The target was the archaeal large ribosomal subunit protein eL20: MSEIKIFRIIGNYMKNHKKYLFRKEVRALKEENALEKVLSQITSIGIFRRQISIQEIKEITLDEAQNYLIKELSE

The starting antibody Fv, with its heavy chain (HC) and light chain (LC) each numbered sequentially, was: VH: QVQLQQPGAELVMPGASVKLSCKASGYRFTIFYMHWVKQRPGEGLEWIGEIFPILDETNDNQKFKGKATLTVDKSSSTAYMQLSSLTSEDSAVYYCARTLDPYSPQAGMGYWGQGTSVTVSS VL: DIQMTQSPSSLSASLGGKVTITCKASQDIDDVLAWYQHKPGKGPRLLIHYASTLLPGIPSRFSGSGSGRDYSFSISNLEPVDIATYYCLQAYRRDTFGAGTKLELK

The two are predicted to dock like this:
């Protein structure tokens, strides 16, 4: 049985001639599941899939995820 | 090296179907969009559609709905386009092309096959 | 669907000269516009994407500009190897090629 992993997905989308960067961390069994989750989150706010550009998908450790979250909260 | 291998020619009968192949190598097949492009003799390039193998997701030019069907075989890193109900209008060179960037088709088609010349005999 | 109107359909120019090709989109395509070179017997070659960004290895005598619906492509210091047909392509929503511009030398 495959274990649940953590994926970091970094990318951008274009809206009104402006590039919006995103960094999402999601739990998933496989890369394709993580990709679907992140794409669905972004398309739910009205961005078309073609407008989404993915720069990196990486499996990360729990420590890497906690560090990112801690940084976000302290800003 | 990124390579997209297409057969050089196909001779087919009117009304039949043909399945064109595009064998990819030299990269991780599943994370790049694959496009198909048509060019009739003496005419311009025409986009048929695209497929994103990791999600098995297609996006097609409406002009080709019912005519062209895009599929992939991930285990063999091969993209396919089936053309149905062939007529003389379908006689053309058909290219497969991989997008430049992984996960997105907007950066353009950076790698091209040599094209398959389809001739529909009359 | 987004239509691309490419002009001119053909043109003839002298070695060392400059040519300009235009494409007009039926709607704003947010600079998601590419330019391709196509020579007979070969697959097309991507020269410029995102309206103005040259791909690595493309000579600086090729250039692109524009925004919104109106885009231009230029070749300066024309060389014999530039004889080809040139196409714009919008990749904002489903791809659409322009009709092409056939470049010939005088």
């Amino acid at each position: 049985m495959s274990e649940i992993k953590i994926f970091r997905i970094i990318g951008n989308y274009m809206k009104n001639h402006k590039k919006y960067l995103f960094r999402k961390e999601v739990r998933a069994l496989k890369e394709e599941n993580a990709l679907e989750k992140v794409l669905s989150q972004i398309t739910s706010i009205g961005i078309f899939r073609r407008q989404i550009s993915i720069q990196e998908i990486k499996e990360i450790t729990l420590d890497e995820a906690q560090n990112y979250l801690i940084k976000e909260l302290s800003e | 090296q990124v390579q997209l291998q297409q057969p050089g020619a196909e001779l087919v009968m009117p009304g039949a179907s043909v399945k064109l192949s595009c064998k990819a190598s030299g990269y991780r097949f599943t994370i790049f969009y694959m496009h198909w492009v048509k060019q009739r003799p003496g005419e311009g390039l025409e986009w048929i559609g695209e497929i994103f193998p990791i999600l098995d997701e297609t996006n097609d030019n409406q002009k080709f709905k019912g005519k062209a069907t895009l599929t992939v075989d991930k285990s063999s890193s091969t993209a396919y386009m089936q053309l149905s109900s062939l007529t003389s209008e379908d006689s053309a060179v058909y290219y497969c092309a991989r997008t430049l960037d992984p996960y997105s088709p907007q950066a353009g088609m950076g790698y091209w096959g040599q094209g398959t010349s389809v001739t529909v005999s009359s | 669907d987004i239509q691309m109107t490419q002009s001119p359909s053909s043109l003839s120019a002298s070695l060392g000269g400059k040519v300009t090709i235009t494409c007009k989109a039926s709607q704003d395509i947010d600079d998601v516009l590419a330019w391709y070179q196509h020579k007979p017997g070969k697959g097309p070659r991507l020269l410029i994407h995102y309206a103005s960004t040259l791909l690595p290895g493309i000579p600086s005598r090729f250039s692109g500009s524009g925004s919104g619906r109106d885009y231009s492509f230029s070749i300066s210091n024309l060389e014999p190897v530039d004889i080809a047909t040139y196409y714009c392509l919008q990749a904002y929503r489903r791809d659409t090629f322009g009709a092409g511009t056939k470049l010939e030398l005088k």

All structures and all changes in binding described here came from computation, not from experiment.

## HC Y103R

The HC Y103R mutant was predicted to bind worse than the parent sequence. In CDR-H3, Tyr103 had donated a hydrogen bond to target Glu31 and laid its ring against Leu35, Ile54 and Ile57. Arginine instead reached the target backbone at Ile54 and Gln55, giving up Glu31, Leu35 and Ile57. In this pose, a flexible, charged side chain was probably a poor substitute for a ring covering a hydrophobic patch.

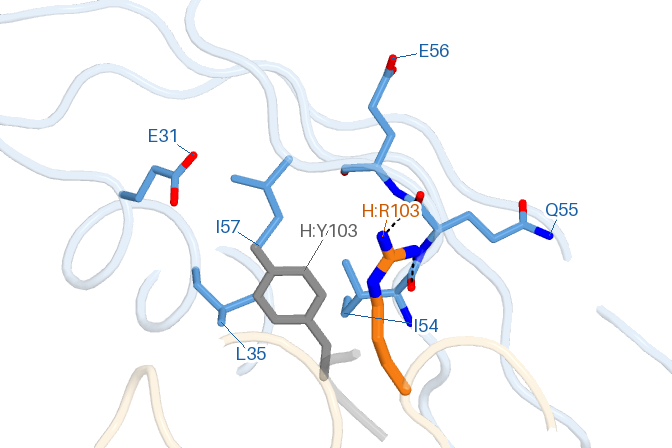
HC Y103R near target Glu31, Leu35, Ile54, Gln55 and Ile57, with the old side chain gray, the new one orange and target residues blue. These views use one predicted model apiece and draw its polar contacts as dashes; some don't hold up in repeat predictions, and the text doesn't count them.

## HC L55Y with HC S104I

Combining HC L55Y and HC S104I gave a mutant predicted to bind far worse. Leu55 in CDR-H2 had rested against target Leu35, while Ser104 in CDR-H3 had only grazed Arg50, Ile52 and Ser53. The mutant could not be placed reliably on the target, so its contacts were unknown. Both replacements added bulk, and either might have crowded the interface.

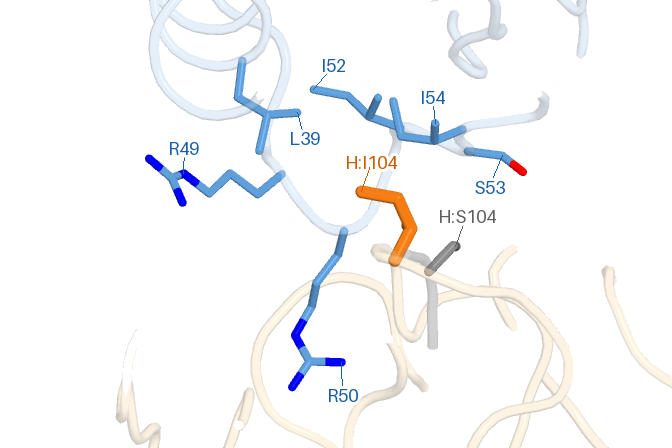
HC S104I beside target Arg50, Ile52 and Ser53.

## LC R94A

With LC R94A, the antibody was predicted to bind better. Arg94 in CDR-L3 had made only marginal contact with target Arg50, whereas Ala94 formed a hydrogen bond to it through the main chain. Removing a long, positive side chain near another arginine plausibly eased repulsion and let the backbone approach. This mutant became the parent sequence.

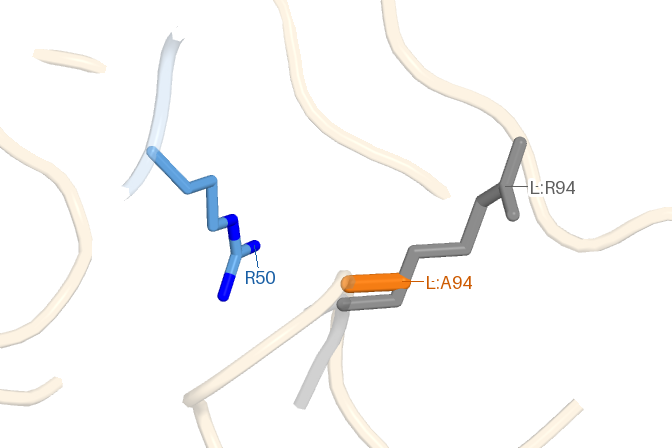
LC R94A beside target Arg50.

## HC E57W

Predicted binding was essentially unchanged by HC E57W. Glu57 in CDR-H2 had formed a salt bridge with target Arg49, and tryptophan lay against the same residue. An indole ring can make favorable contact with arginine, which may have compensated for the lost charge pair. The parent sequence was retained.

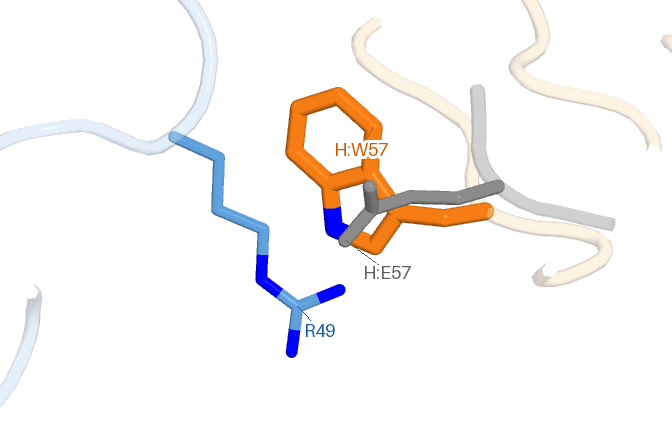
HC E57W beside target Arg49.

## HC P105A with LC A91G

The mutant carrying HC P105A and LC A91G was predicted to bind better. Both positions kept their roles: HC Ala105 in CDR-H3 touched target Arg50 as proline had, and LC Gly91 in CDR-L3 preserved the main-chain hydrogen bond to it. Nearby, HC Glu50 added close contact with Arg50, and LC Arg93 gained a hydrogen bond to target Gln51. Smaller, less constrained residues may have let the loops settle around the arginine, although their separate contributions were not resolved. Both were carried forward.

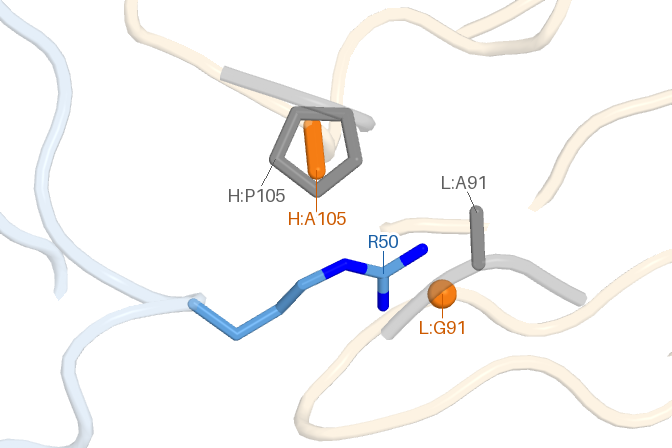
HC P105A and LC A91G around target Arg50.

## LC D95F

The LC D95F replacement was predicted to make binding much worse. Asp95 in CDR-L3 had formed a salt bridge with target Arg50. Phenylalanine still touched the arginine but could not balance its charge, and LC Arg93 lost its hold on target Gln51. An aromatic ring had been tolerated beside Arg49, but the closely surrounded Arg50 appeared to need its acidic partner.

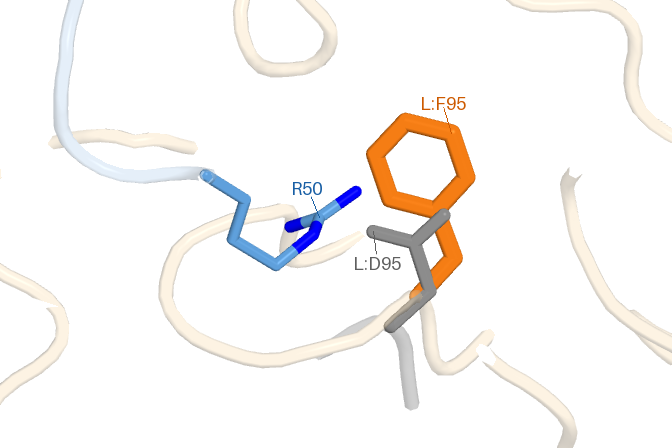
LC D95F beside target Arg50.

## HC P102A

The HC P102A mutant was predicted to bind about as well as the parent sequence. At this CDR-H3 position, proline and alanine alike only brushed target Ile54. The proline ring thus seemed dispensable, but a methyl group offered nothing new. The replacement was not kept.

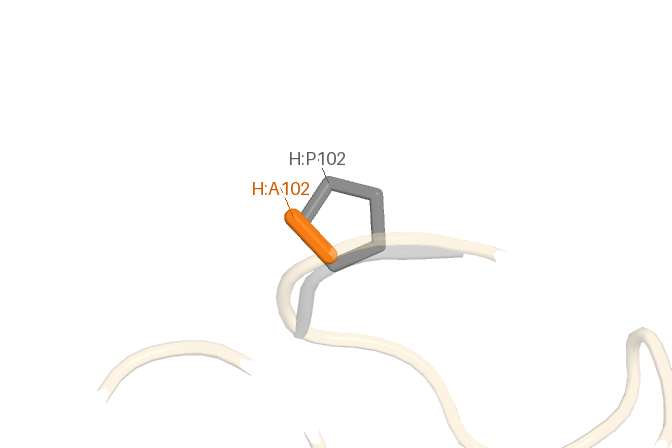
HC P102A, with no target residue near enough to be drawn.

## LC D30L

Little change in binding was predicted for LC D30L. Asp30 in CDR-L1 had hydrogen-bonded to the backbone of His17, in a target loop. Leucine substituted nonpolar contact with that histidine, while LC Asp28 lost its own contact with it. The exchange appeared roughly even, and the parent sequence stood.

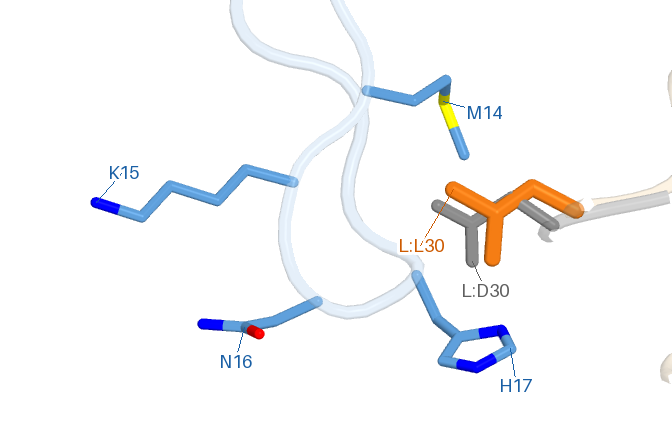
LC D30L near target Asn16 and His17.

## HC Y103L with LC R93S

Together, HC Y103L and LC R93S were predicted to bind far worse than the parent sequence. HC Leu103 stayed against target Ile54 and Ile57 and formed a main-chain hydrogen bond with Ile54, but lacked the tyrosine's contacts with Glu31 and Leu35. In CDR-L3, LC Ser93 still met target Phe48 but no longer reached Gln51. The loss at HC 103 echoed that of Y103R, though this mutant could not show how much each replacement cost.

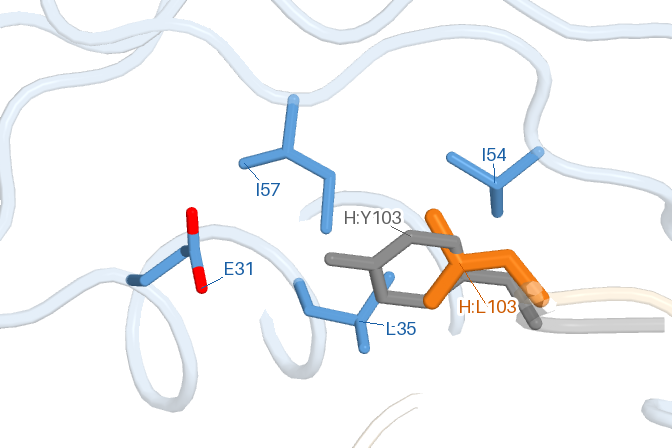
HC Y103L near target Glu31, Leu35, Ile54 and Ile57.

## LC R93L

On its own, LC R93L left predicted binding about the same. Leucine maintained the arginine's contact with target Phe48 and Gln51 but could not hydrogen-bond to Gln51. That bond therefore seemed to matter little in this parent sequence, which was kept.

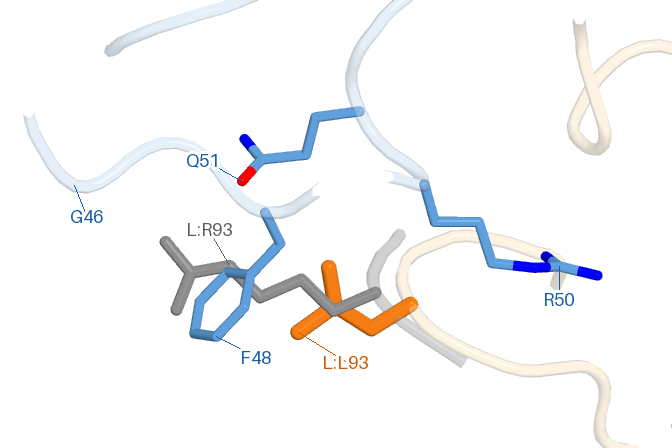
LC R93L beside target Phe48 and Gln51.

## LC D30E

Lengthening an acidic side chain through LC D30E gave a mutant predicted to bind better. Where aspartate had bonded only to the backbone of target His17, glutamate bonded to the backbone of both Asn16 and His17 and lay against them. The extra methylene probably provided the reach to combine polar bonding with surface contact, a combination unavailable to leucine. Glu30 entered the parent sequence.

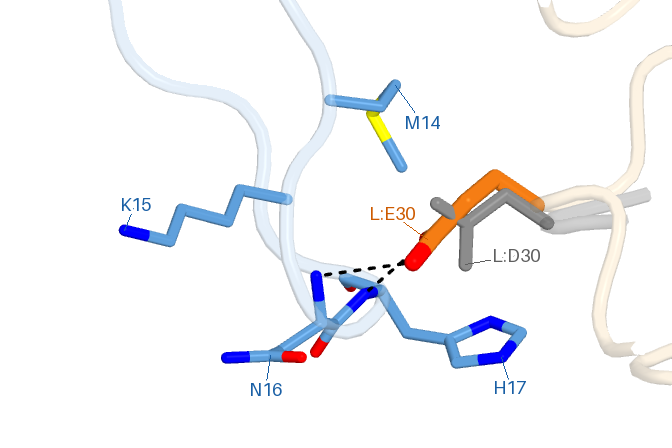
LC D30E near target Asn16 and His17.

## LC G91Y

The LC G91Y mutant was predicted to bind worse. Tyrosine retained the main-chain hydrogen bond to target Arg50, but its ring added no target contact. Elsewhere, HC Glu50 fitted less closely against Arg50, HC Gln106 left target Gln51, and HC Leu55 moved from target Leu35 to Glu36. Since glycine, alanine and tyrosine all made the same bond, the large ring had probably disturbed its neighbors without contributing anything itself.

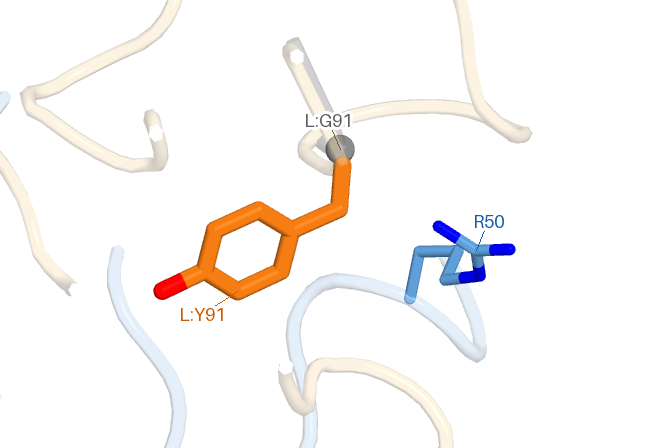
LC G91Y beside target Arg50.

## HC P102N

Better binding was predicted for HC P102N. Whereas proline had scarcely reached target Ile54, Asn102 made main-chain hydrogen bonds to Asn12 and Lys19, and its side chain bonded to and rested on Gln55, all in target strands. Alanine had brought no such gain, suggesting that the polar amide mattered beyond the mere removal of proline.

The whole pose also shifted. HC Arg28 reached the backbone of target Ile57, HC Ile31 met target Ile54, and HC Tyr33 bonded to the backbone of target Arg49, while HC Ile54 withdrew from target Glu31 and Glu32. This rearranged mutant became the parent sequence.

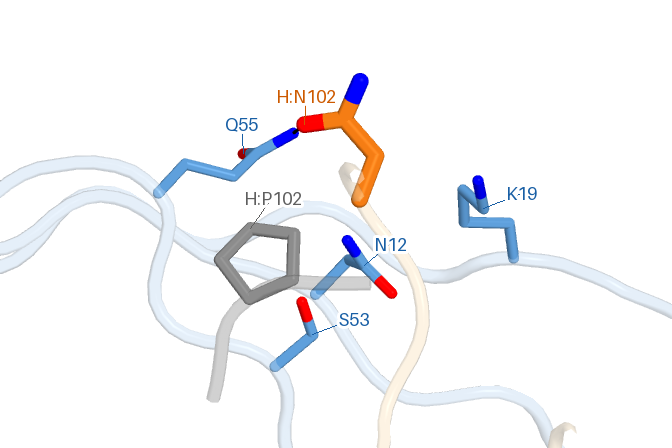
HC P102N near target Asn12, Lys19 and Gln55, with the previous binder laid onto the new pose.

## HC Y103A with LC R93E

The pairing of HC Y103A and LC R93E was predicted to bind much like the parent sequence. In the shifted pose, HC Tyr103 had left its hydrophobic patch, lying instead against target Lys19 and bonding to Ser53 through its main chain. Alanine lost the former contact but kept the latter, and LC Glu93 touched target Phe48 as arginine had. The tyrosine ring seemed less important in this pose, although opposing effects of the replacements could not be excluded. Neither was adopted.

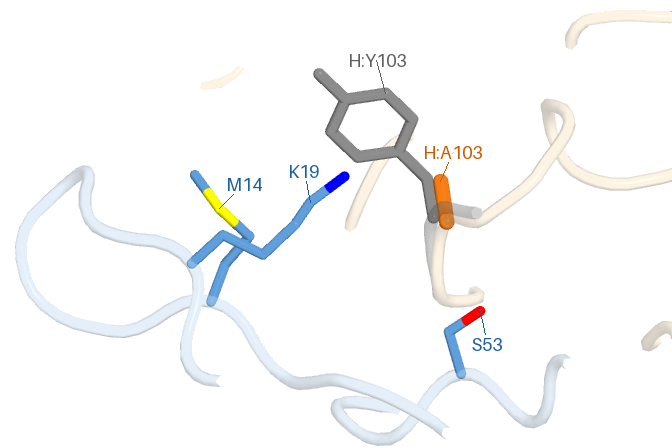
HC Y103A near target Lys19 and Ser53.

## LC R93L in the shifted pose

Introduced into the current parent sequence, LC R93L was predicted to bind far worse. Leucine kept the contact with target Phe48 and added one with Gln51, so the local changes did not explain the outcome. The pose, however, moved again: HC Tyr103 returned to target Glu31 and Leu35, and the contacts recently gained by HC Arg28, Ile31 and Tyr33 disappeared. A previously neutral replacement had apparently tipped the complex back toward its earlier arrangement, and it was discarded.

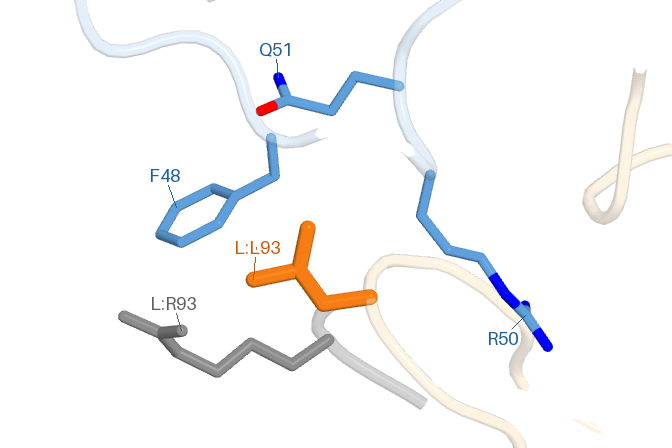
LC R93L beside target Phe48 and Gln51.

## HC H35D with HC S104L

Much worse binding was also predicted for HC H35D combined with HC S104L. His35 in CDR-H1 had been at the fringe of target Arg50, and aspartate made no stable target contact. Ser104 had by now been hydrogen-bonding to the backbone of target Arg50 and Gln51 while nestling against Gln51, Ile52 and Ser53; leucine touched only Ser53. HC Arg28, Ile31 and Tyr33 again lost their newer contacts. As with S104I, a bulky side chain may not have suited this small polar site, but neither replacement of Ser104 was tested alone.

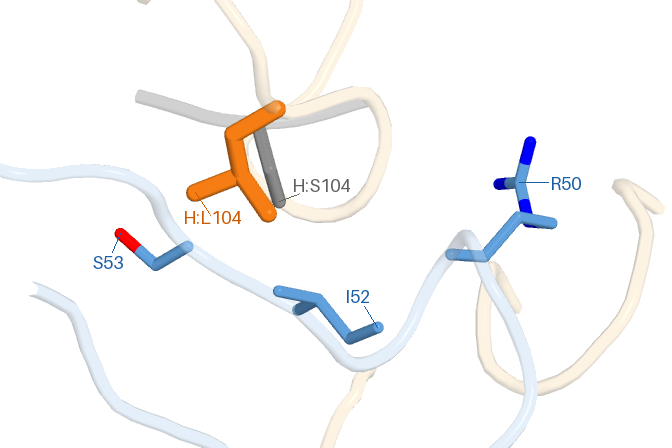
HC S104L near target Arg50, Ile52 and Ser53, with the previous binder laid onto the new pose.

## What the predictions favored

The best design carried HC P102N and P105A with LC D30E, A91G and R94A. It had a confidently modelled interface and was predicted to bind far better than the starting antibody.

Its sequence was: VH: QVQLQQPGAELVMPGASVKLSCKASGYRFTIFYMHWVKQRPGEGLEWIGEIFPILDETNDNQKFKGKATLTVDKSSSTAYMQLSSLTSEDSAVYYCARTLDNYSAQAGMGYWGQGTSVTVSS VL: DIQMTQSPSSLSASLGGKVTITCKASQDIEDVLAWYQHKPGKGPRLLIHYASTLLPGIPSRFSGSGSGRDYSFSISNLEPVDIATYYCLQGYRADTFGAGTKLELK

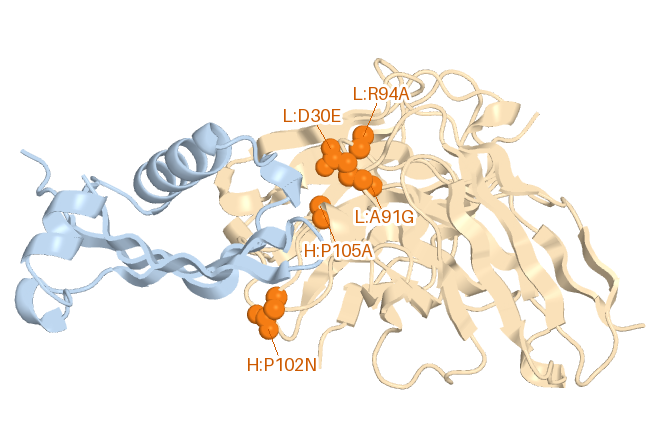
The final complex, with the target pale blue, the binder pale orange and side chains that differ from the start as orange spheres.

The predictions favored an interface centered on target Arg50, with acidic partners at LC 95 and HC 50 and small residues at LC 91, LC 94 and HC 105. Along the target strands, they favored hydrogen bonding from CDR-H3, with asparagine at HC 102 and the small hydroxyl of serine at HC 104. Glutamate was preferred at LC 30 beside the His17 loop, although its contacts did not persist after the pose shifted.

Around this center, hydrophobic HC Phe52, Ile54 and Leu55 covered target Leu35, and LC Tyr92 and Arg93 met target Phe48. HC Arg28, Lys74 and Glu57 paired with target Glu31, Glu32 and Arg49, respectively, though tryptophan had served about as well at HC 57.

The predictions argued against trading the charge at LC 95 for a ring, against bulk at LC 91 and, less certainly, against bulk at HC 104. Other preferences depended on the pose: HC Tyr103 appeared most valuable while it covered the hydrophobic patch, and leucine at LC 93 was tolerated only before the shift.